The target is a type II toxin-antitoxin system VapC family toxin from an Acidobacteriota bacterium.

Target sequence: MSKPTSVLDSSAILAVLNAENGATNVEPLLSRSIVSSVNVAEVLTKLVERNISLKNALENFLKLGLKIVEFDVNQAAKVAELRPVTKHLGLSLGDRSCLSLAISENITAVTADKIWSSLNLCKVKVIR

Starting nanobody, numbered sequentially along the chain: QVQLVESGGGSVQAGGSLRLSCAASGYTSSLRVMGWFRQAPGKEREGVAALYTSSGKTYYADSVKGRFTVSLDNAKNTVYLQMNSLKPEDTALYYCAARVFAIRRRFTSEWYNYWGQGTQVTVSA

Structure prediction before any mutation:
């Protein structure tokens, strides 16, 4: 993969998998996008909650062609550092994992959540 | 999981009609797209028709538009392919397929999680 241009939040990935509004704004980014393994866990969990087998959820997730970035202790520290400046928006661990990766790589965070547009932490693309 | 069983294949003269059925059983509430693929001898498998279960929207390969109709009977969990004005080039093994994601890759066979055994359609000149 050449240099990534985007980090995808769980909501952006789910929009593609479910053909939701905004999916067409994410589709062209997939080949240059990365995702935190925390967000992968969040996506797979939601799919399993919808009674999709883990085998099917994981196999189809991998076909999206995203580069998965493993979550390590250095990323955990960066995620914690984001808590004070994101607390007022109620951003989850997964949201902060996506944002911290986008900040570290100096690339765009892609989300379906409009509340991210009020952040000044990194470039944000809201897909719908 | 999900089991798919096709029926309705057979031999017909050009210009004739056939209706294929695909009964789905098991965990069918998870399905988001049901469709039909076909494979002629020496050819790659190709998408024929797809039906999105939530919206009811249907999509067709260009080679079958206007001749084939896909439909779903929700009460019976059965998808149908009505094939009219059949041509010899429609001769193929027809597969029912289903998947758990609505993703906008209608005829990408890798995205289909469940497959039937296939039913043969033969169209003679």
């Amino acid at each position: 993969m050449s240099k990534p241009t985007s980090v995808l939040d769980s909501s952006a990935i789910l929009a593609v998998l479910n053909a939701e509004n905004g999916a067409t704004n994410v589709e062209p980014l997939l080949s240059r996008s990365i995702v935190s393994s925390v967000n992968v866990a969040e996506v797979l969990t939601k799919l399993v909650e919808r009674n999709i087998s883990l085998k099917n959820a994981l196999e189809n997730f991998l076909k999206l062609g995203l580069k998965i970035v493993e979550f390590d202790v250095n990323q955990a520290a960066k995620v914690a550092e984001l808590r004070p400046v994101t607390k007022h928006l109620g951003l989850s661990l997964g949201d902060r994992s996506c944002l911290s990766l986008a900040i570290s790589e100096n690339i765009t965070a892609v989300t379906a959540d409009k509340i991210w547009s009020s952040l000044n932490l990194c470039k944000v693309k809201v897909i719908r | 999981q999900v089991q798919l069983v096709e029926s309705g294949g057979g031999s017909v003269q050009a210009g004739g009609s056939l209706r294929l059925s695909c009964a789905a059983s098991g965990y069918t509430s998870s399905l988001r797209v049901m469709g039909w693929f076909r494979q002629a001898p020496g050819k790659e498998r190709e998408g024929v028709a797809a039906l999105y279960t939530s919206s009811g929207k249907t999509y067709y390969a260009d080679s079958v538009k206007g001749r084939f109709t896909v439909s779903l009977d929700n009460a019976k969990n059965t998808v149908y392919l009505q094939m009219n004005s059949l041509k010899p080039e429609d001769t193929a093994l027809y597969y029912c397929a289903a998947r758990v994601f609505a993703i906008r890759r209608r005829f990408t066979s890798e995205w289909y999680n469940y497959w039937g055994q296939g039913t043969q359609v033969t169209v003679s000149a």

All structures and outcomes here were computed rather than measured, and real binding may differ.

## Variant 1

V100M+W111Y fell far behind the starting design in the prediction. In the binder's CDR3 loop, Val100 had rested against target Ile52, and Trp111 against target Leu17, Asn60, Lys63 and Leu64. The variant could not be placed reliably on the target. Tyrosine may cover that patch less fully than tryptophan, but neither edit was tested alone.

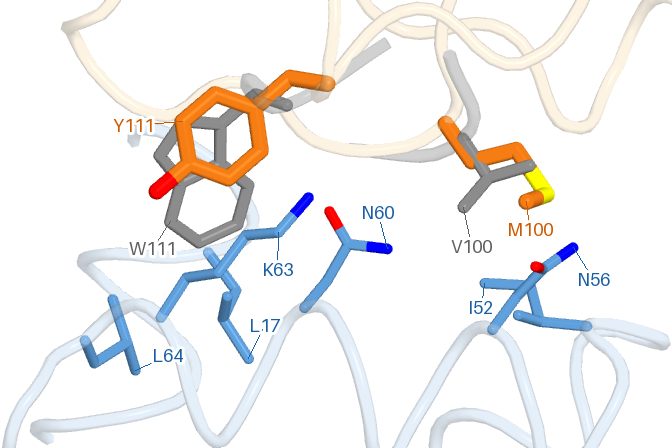
V100M+W111Y near target Leu17, Ile52, Asn60 and Leu64, with old side chains gray, new ones orange and target residues blue. Each close-up shows one of several predicted models, with close polar atoms joined by dashes; only those that persist from model to model count as bonds in the text.

## Variant 2

Y114M lowered predicted affinity relative to the starting design, still the current lead. Binder Tyr114, in CDR3, had hydrogen-bonded to target Asn56. Methionine is a poor hydrogen-bond partner, a plausible cause, although no dependable complex emerged to confirm it.

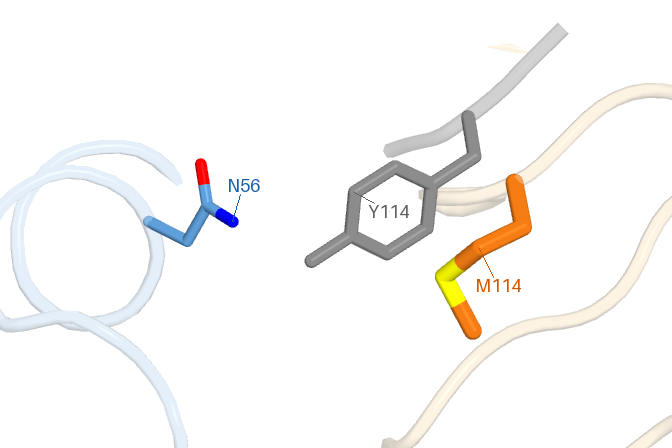
Y114M beside target Asn56.

## Variant 3

Y114L underperformed in silico, and its placement was also uncertain. Leucine, like methionine, lacks tyrosine's ring and hydroxyl, suggesting that hydrophobic bulk alone is insufficient beside target Asn56.

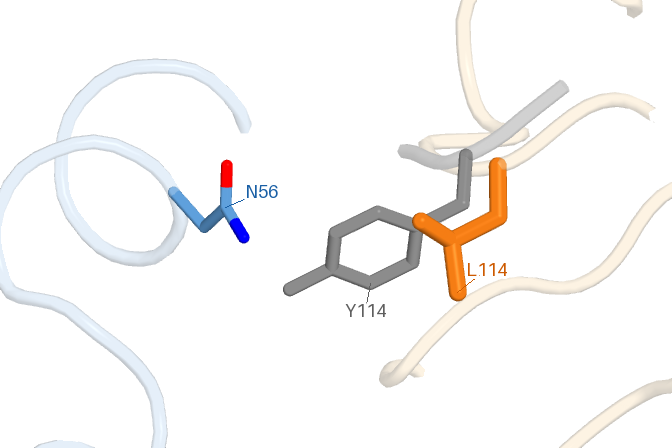
Y114L beside target Asn56.

## Variant 4

N113Y was expected to reduce affinity. The new CDR3 tyrosine still lay against target Asn56 but lost the asparagine's hydrogen bond to target Asn60. The salt bridge from binder Arg105 to target Glu27 also disappeared, so the larger ring may have shifted the loop.

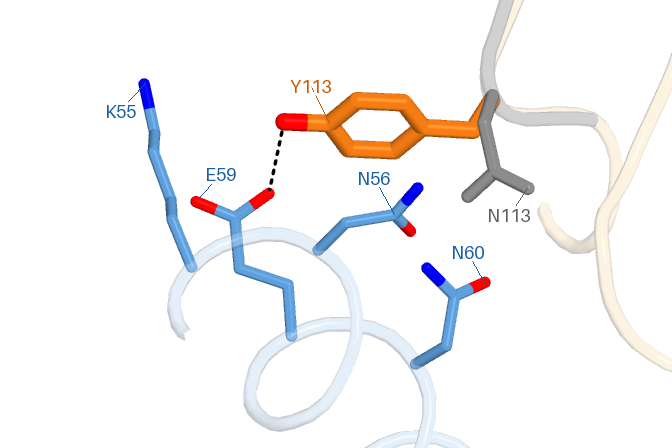
N113Y with target Lys55, Asn56, Glu59 and Asn60.

## Variant 5

E110S raised predicted affinity and became the current lead. Binder Glu110, in CDR3, had leaned on target Lys63 and hydrogen-bonded to it through the backbone. Serine kept only that bond, which needs no particular side chain. These contacts did not explain the gain.

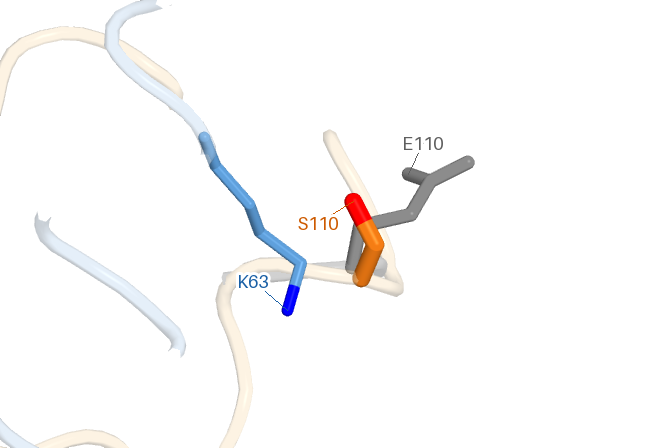
E110S next to target Lys63.

## Variant 6

I103L+W111S+N113T was predicted to be severely damaging, and yielded no trustworthy complex. Binder Ile103 had nestled against target Val16 and Leu17, while binder Trp111 and Asn113 met the helix bearing target Asn60. Replacing tryptophan with serine removed much nonpolar surface, though any of the edits could have contributed.

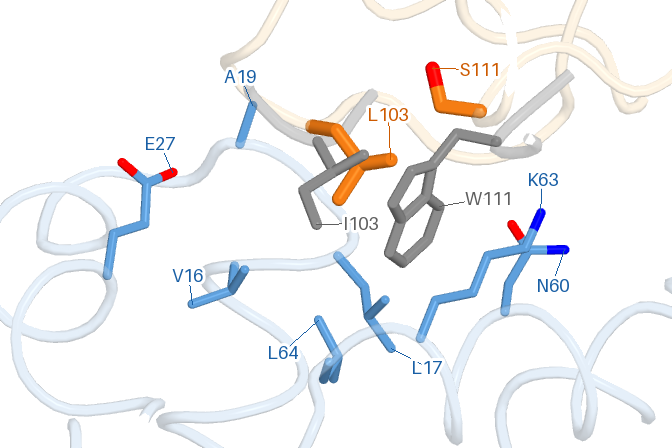
I103L+W111S among target Val16, Leu17, Asn60, Lys63 and Leu64.

## Variant 7

S110Q came out behind the current lead in the prediction. The backbone hydrogen bond to target Lys63 persisted, leaving the loss unexplained by contacts. Since serine surpassed both glutamate and glutamine, a short side chain may suit this position.

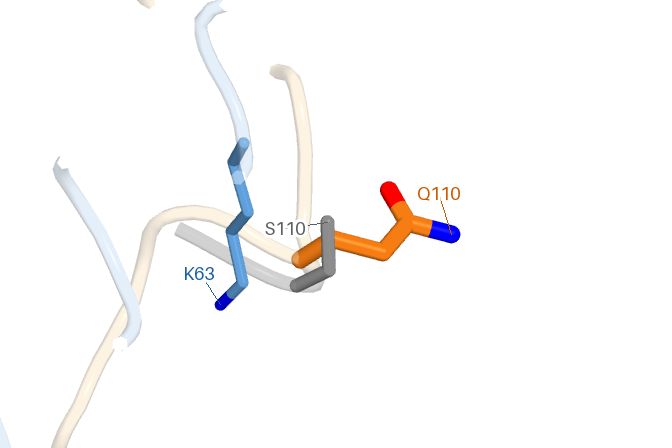
S110Q next to target Lys63.

## Variant 8

F101M+R104H+R105K left predicted affinity essentially unchanged and was not kept. In CDR3, Met101 preserved phenylalanine's contacts with target Leu17, Leu47 and Asn60, but not Ile52. Binder Lys105 lost the salt bridge to target Glu27, while His104 left target Thr24 to touch Ala19 and hydrogen-bond to Glu27. That new bond may have offset the lost bridge.

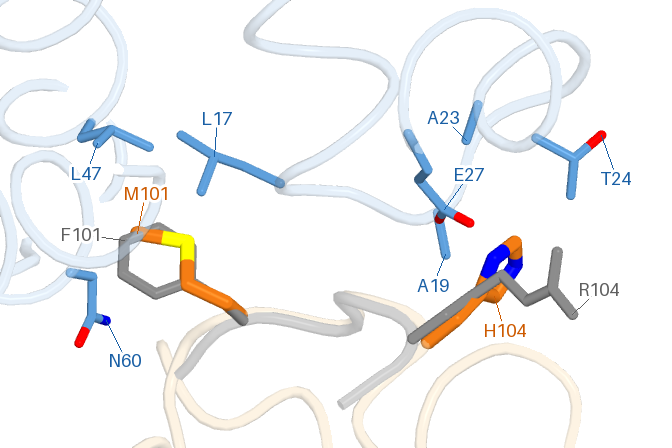
F101M+R104H with target Leu17, Ala19, Thr24, Glu27 and Leu47.

## Variant 9

R99M outperformed the current lead in silico and was carried forward with E110S. Neither side chain at this CDR3 position touched the target steadily, but binder Trp111 gained a backbone hydrogen bond to target Asn60. The benefit may have been indirect, arising from how the loop settled.

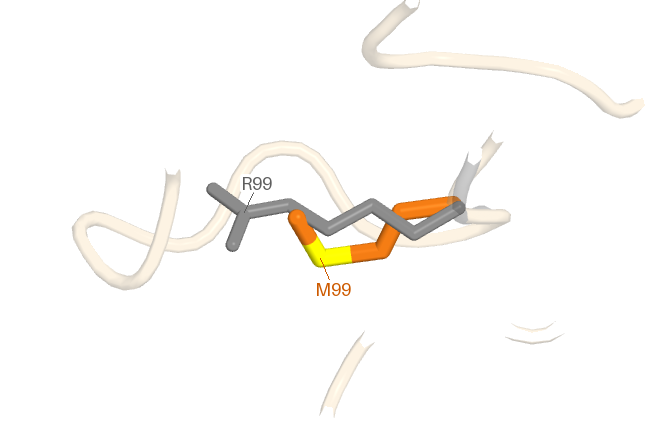
R99M, with no target residue close enough to draw.

## Variant 10

With R105N, predicted affinity fell sharply. Short, neutral asparagine could not maintain the salt bridge to Glu27 on a target helix. Binder Arg104 paired with that glutamate instead, yet did not rescue the design, suggesting that the position of the positive charge mattered.

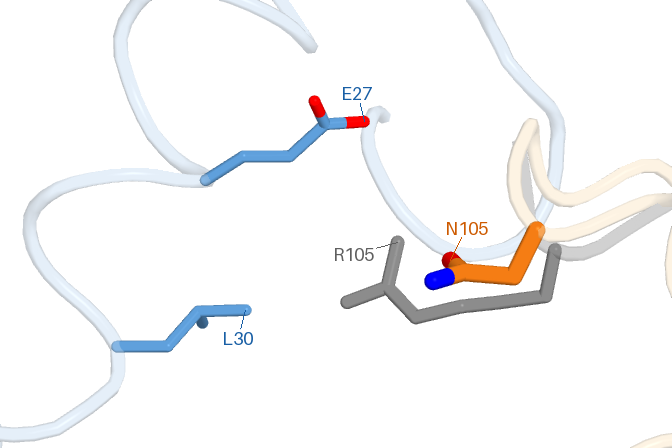
R105N near target Glu27 and Leu30.

## Variant 11

L31I was predicted to be tolerated, with no real gain, and was not retained. Neither isomer at this CDR1 position made lasting contact with the target. Binder Val100 lost a backbone hydrogen bond to target Arg50, apparently at little cost.

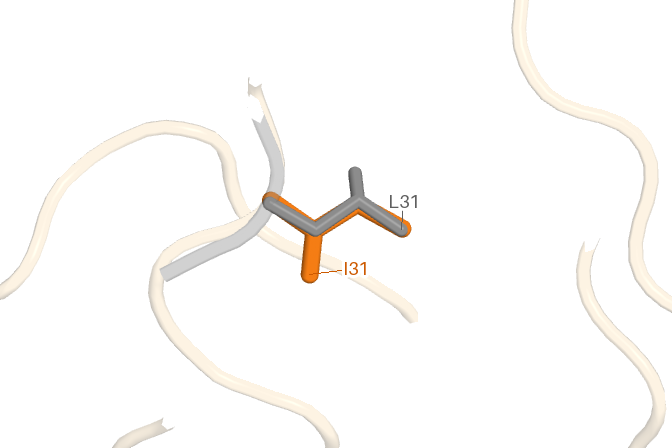
L31I, with no target residue within drawing range.

## Variant 12

F101N+I103V+Y114Q underperformed badly in silico, without a reliable binding arrangement. Binder Phe101 and Ile103 had both covered target Leu17, and Tyr114 had bonded to target Asn56. A polar asparagine and a shorter valine probably suited the nonpolar patch poorly, but the three effects could not be separated.

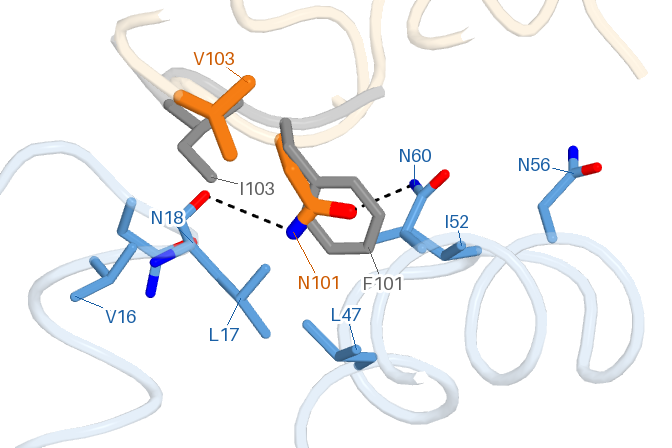
F101N+I103V among target Val16, Leu17, Leu47 and Asn60.

## Variant 13

N113S was expected to reduce affinity greatly. Serine hydrogen-bonded to target Asn56 instead of Asn60, and binder Trp111 also lost its backbone bond to Asn60. Both a larger and a smaller replacement had now fared worse, suggesting that asparagine's amide had the reach this helix required.

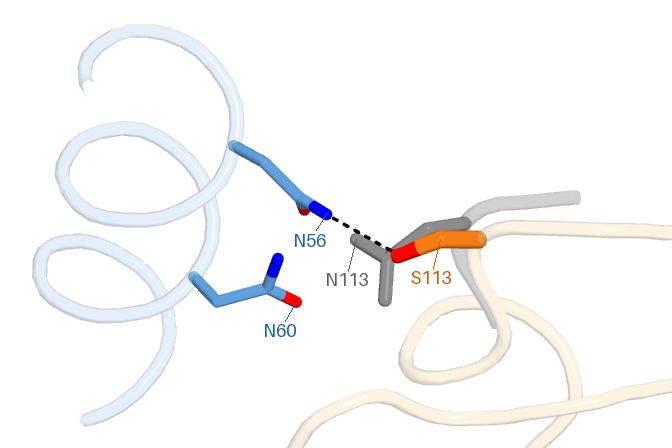
N113S with target Asn56 and Asn60.

## Variant 14

R104T+R105Y+N113H came out far behind in the prediction, and its position on the target was unresolved. The replaced binder residues had engaged target Thr24, Glu27 and Asn60, respectively. The loss was consistent with earlier single edits at 105 and 113, without isolating either.

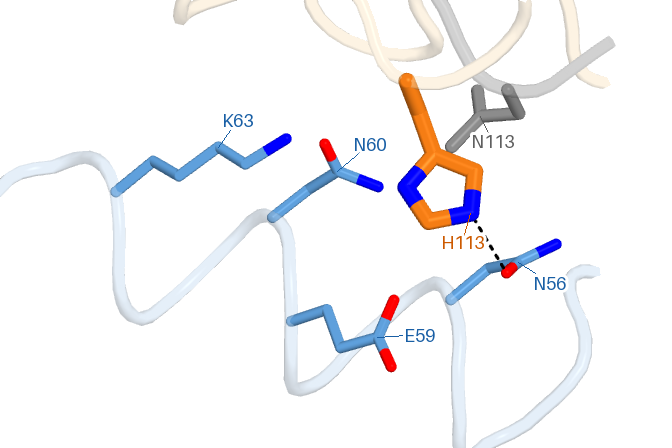
N113H near target Asn56, Glu59, Asn60 and Lys63.

## Variant 15

S109A made no appreciable difference to predicted affinity, so the current lead stood. Neither serine nor alanine at this CDR3 position engaged the target consistently, and the hydroxyl appeared dispensable.

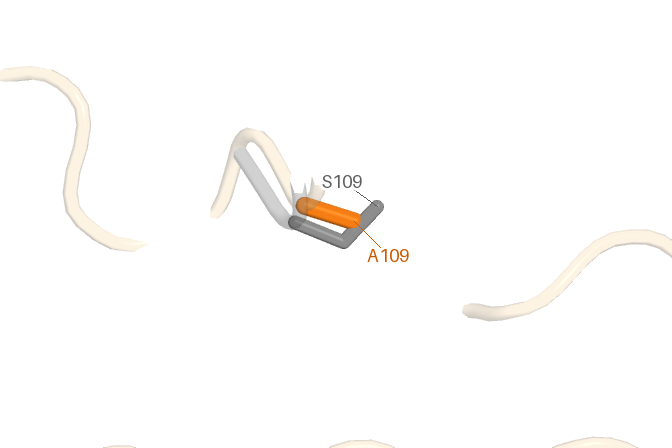
S109A, with no target residue near enough to show.

## Variant 16

F101V+R106Y+T108L was predicted to be advantageous, and all three edits joined the current lead. The smaller binder Val101 still touched target Leu17 and Asn60 but no longer Leu47. CDR3 positions 106 and 108 had no stable target contact before or after. Backbone hydrogen bonds from binder Val100 to target Arg50 and binder Ser110 to target Lys63 were lost. The contacts thus left the gain unexplained, and no single edit could be credited.

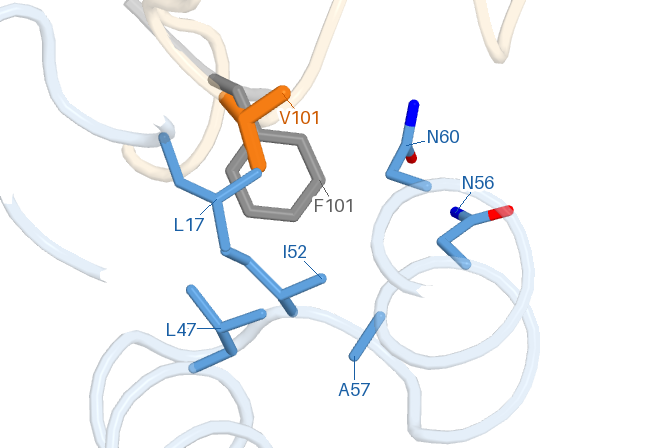
F101V among target Leu17, Leu47, Ile52 and Asn60.

## Variant 17

S29D+S30E was expected to enhance affinity and became the current lead. In CDR1, Ser30 had only grazed target Arg50, Asn51 and Ile52. Glu30 lay against Ile52 and hydrogen-bonded to target Asn56 and to both the backbone and side chain of target Ser53. Binder Asp29 merely brushed Asn51.

Nearby, binder Tyr27 and Arg32 gained hydrogen bonds to the backbones of target Asn51 and Arg50, respectively, and the positive charges of Arg32 and Arg50 no longer sat close together. Glutamate's reach and ability to accept hydrogen bonds plausibly suited this target loop, although the edits were only tested together.

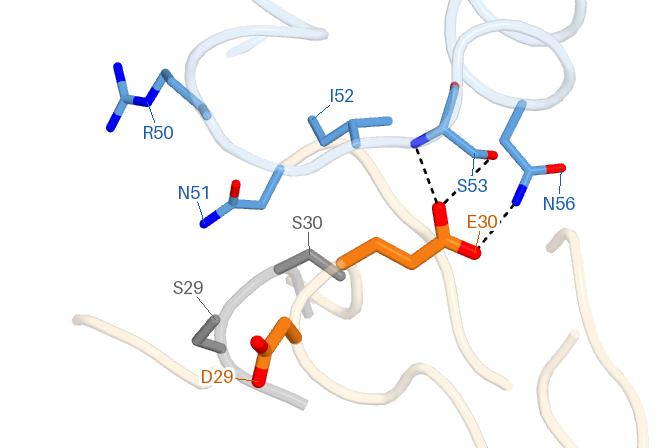
S29D+S30E alongside target Arg50, Asn51, Ile52, Ser53 and Asn56.

## Variant 18

V101F+A102L caused a steep fall in predicted affinity. Binder Val101 had by now touched only target Asn60, whereas phenylalanine also reached Leu17, Leu47, Ala57 and Phe61. Binder Leu102 kept alanine's backbone bond to target Leu17 and added others to Asn18 and Ala19. However, binder Ile103 lost both its backbone bond and its packing with Leu17. The combined bulk may have displaced this neighbor, outweighing the new contacts.

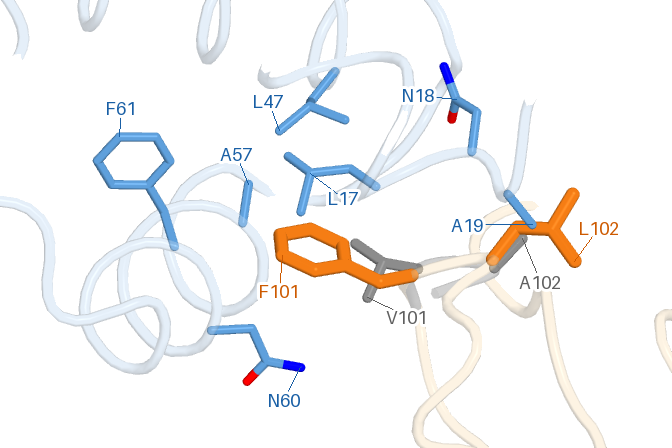
V101F+A102L with target Leu17, Asn18, Ala19, Leu47, Asn60 and Phe61.

## The resulting design

Variant 17 was the best overall, far ahead of the start in the prediction and with a confidently modelled interface. It carried S29D+S30E+R99M+F101V+R106Y+T108L+E110S.

Final sequence: QVQLVESGGGSVQAGGSLRLSCAASGYTDELRVMGWFRQAPGKEREGVAALYTSSGKTYYADSVKGRFTVSLDNAKNTVYLQMNSLKPEDTALYYCAAMVVAIRRYFLSSWYNYWGQGTQVTVSA

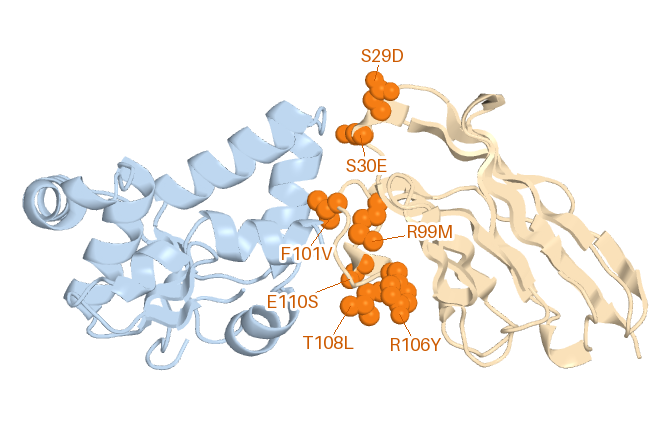
The final complex, with the target pale blue, the binder pale orange and side chains that differ from the start as orange spheres.

The predictions favored a binder whose CDR3 paired the backbones of Ala102 and Ile103 with target Leu17 and laid nonpolar side chains on the surface: Ile103 on target Val16 and Leu17, Val100 on target Ile52, and Trp111 on target Lys63 and Leu64. Single edits supported three polar anchors: binder Arg105 opposite target Glu27, the amide of binder Asn113 at target Asn60, and binder Tyr114 at target Asn56. Also favored were a small serine at binder position 110, methionine at 99, and an acidic CDR1 pair, with Glu30 joining Tyr27 and Arg32 along the target's Arg50 to Ser53 stretch.

The predictions disfavored resizing binder Asn113, making 114 aliphatic, removing the charge at 105, and enlarging 101 and 102 together. Combinations that shrank Trp111 or altered Ile103 also fared poorly, and extra contacts offered no assurance of higher predicted affinity when existing anchors were lost.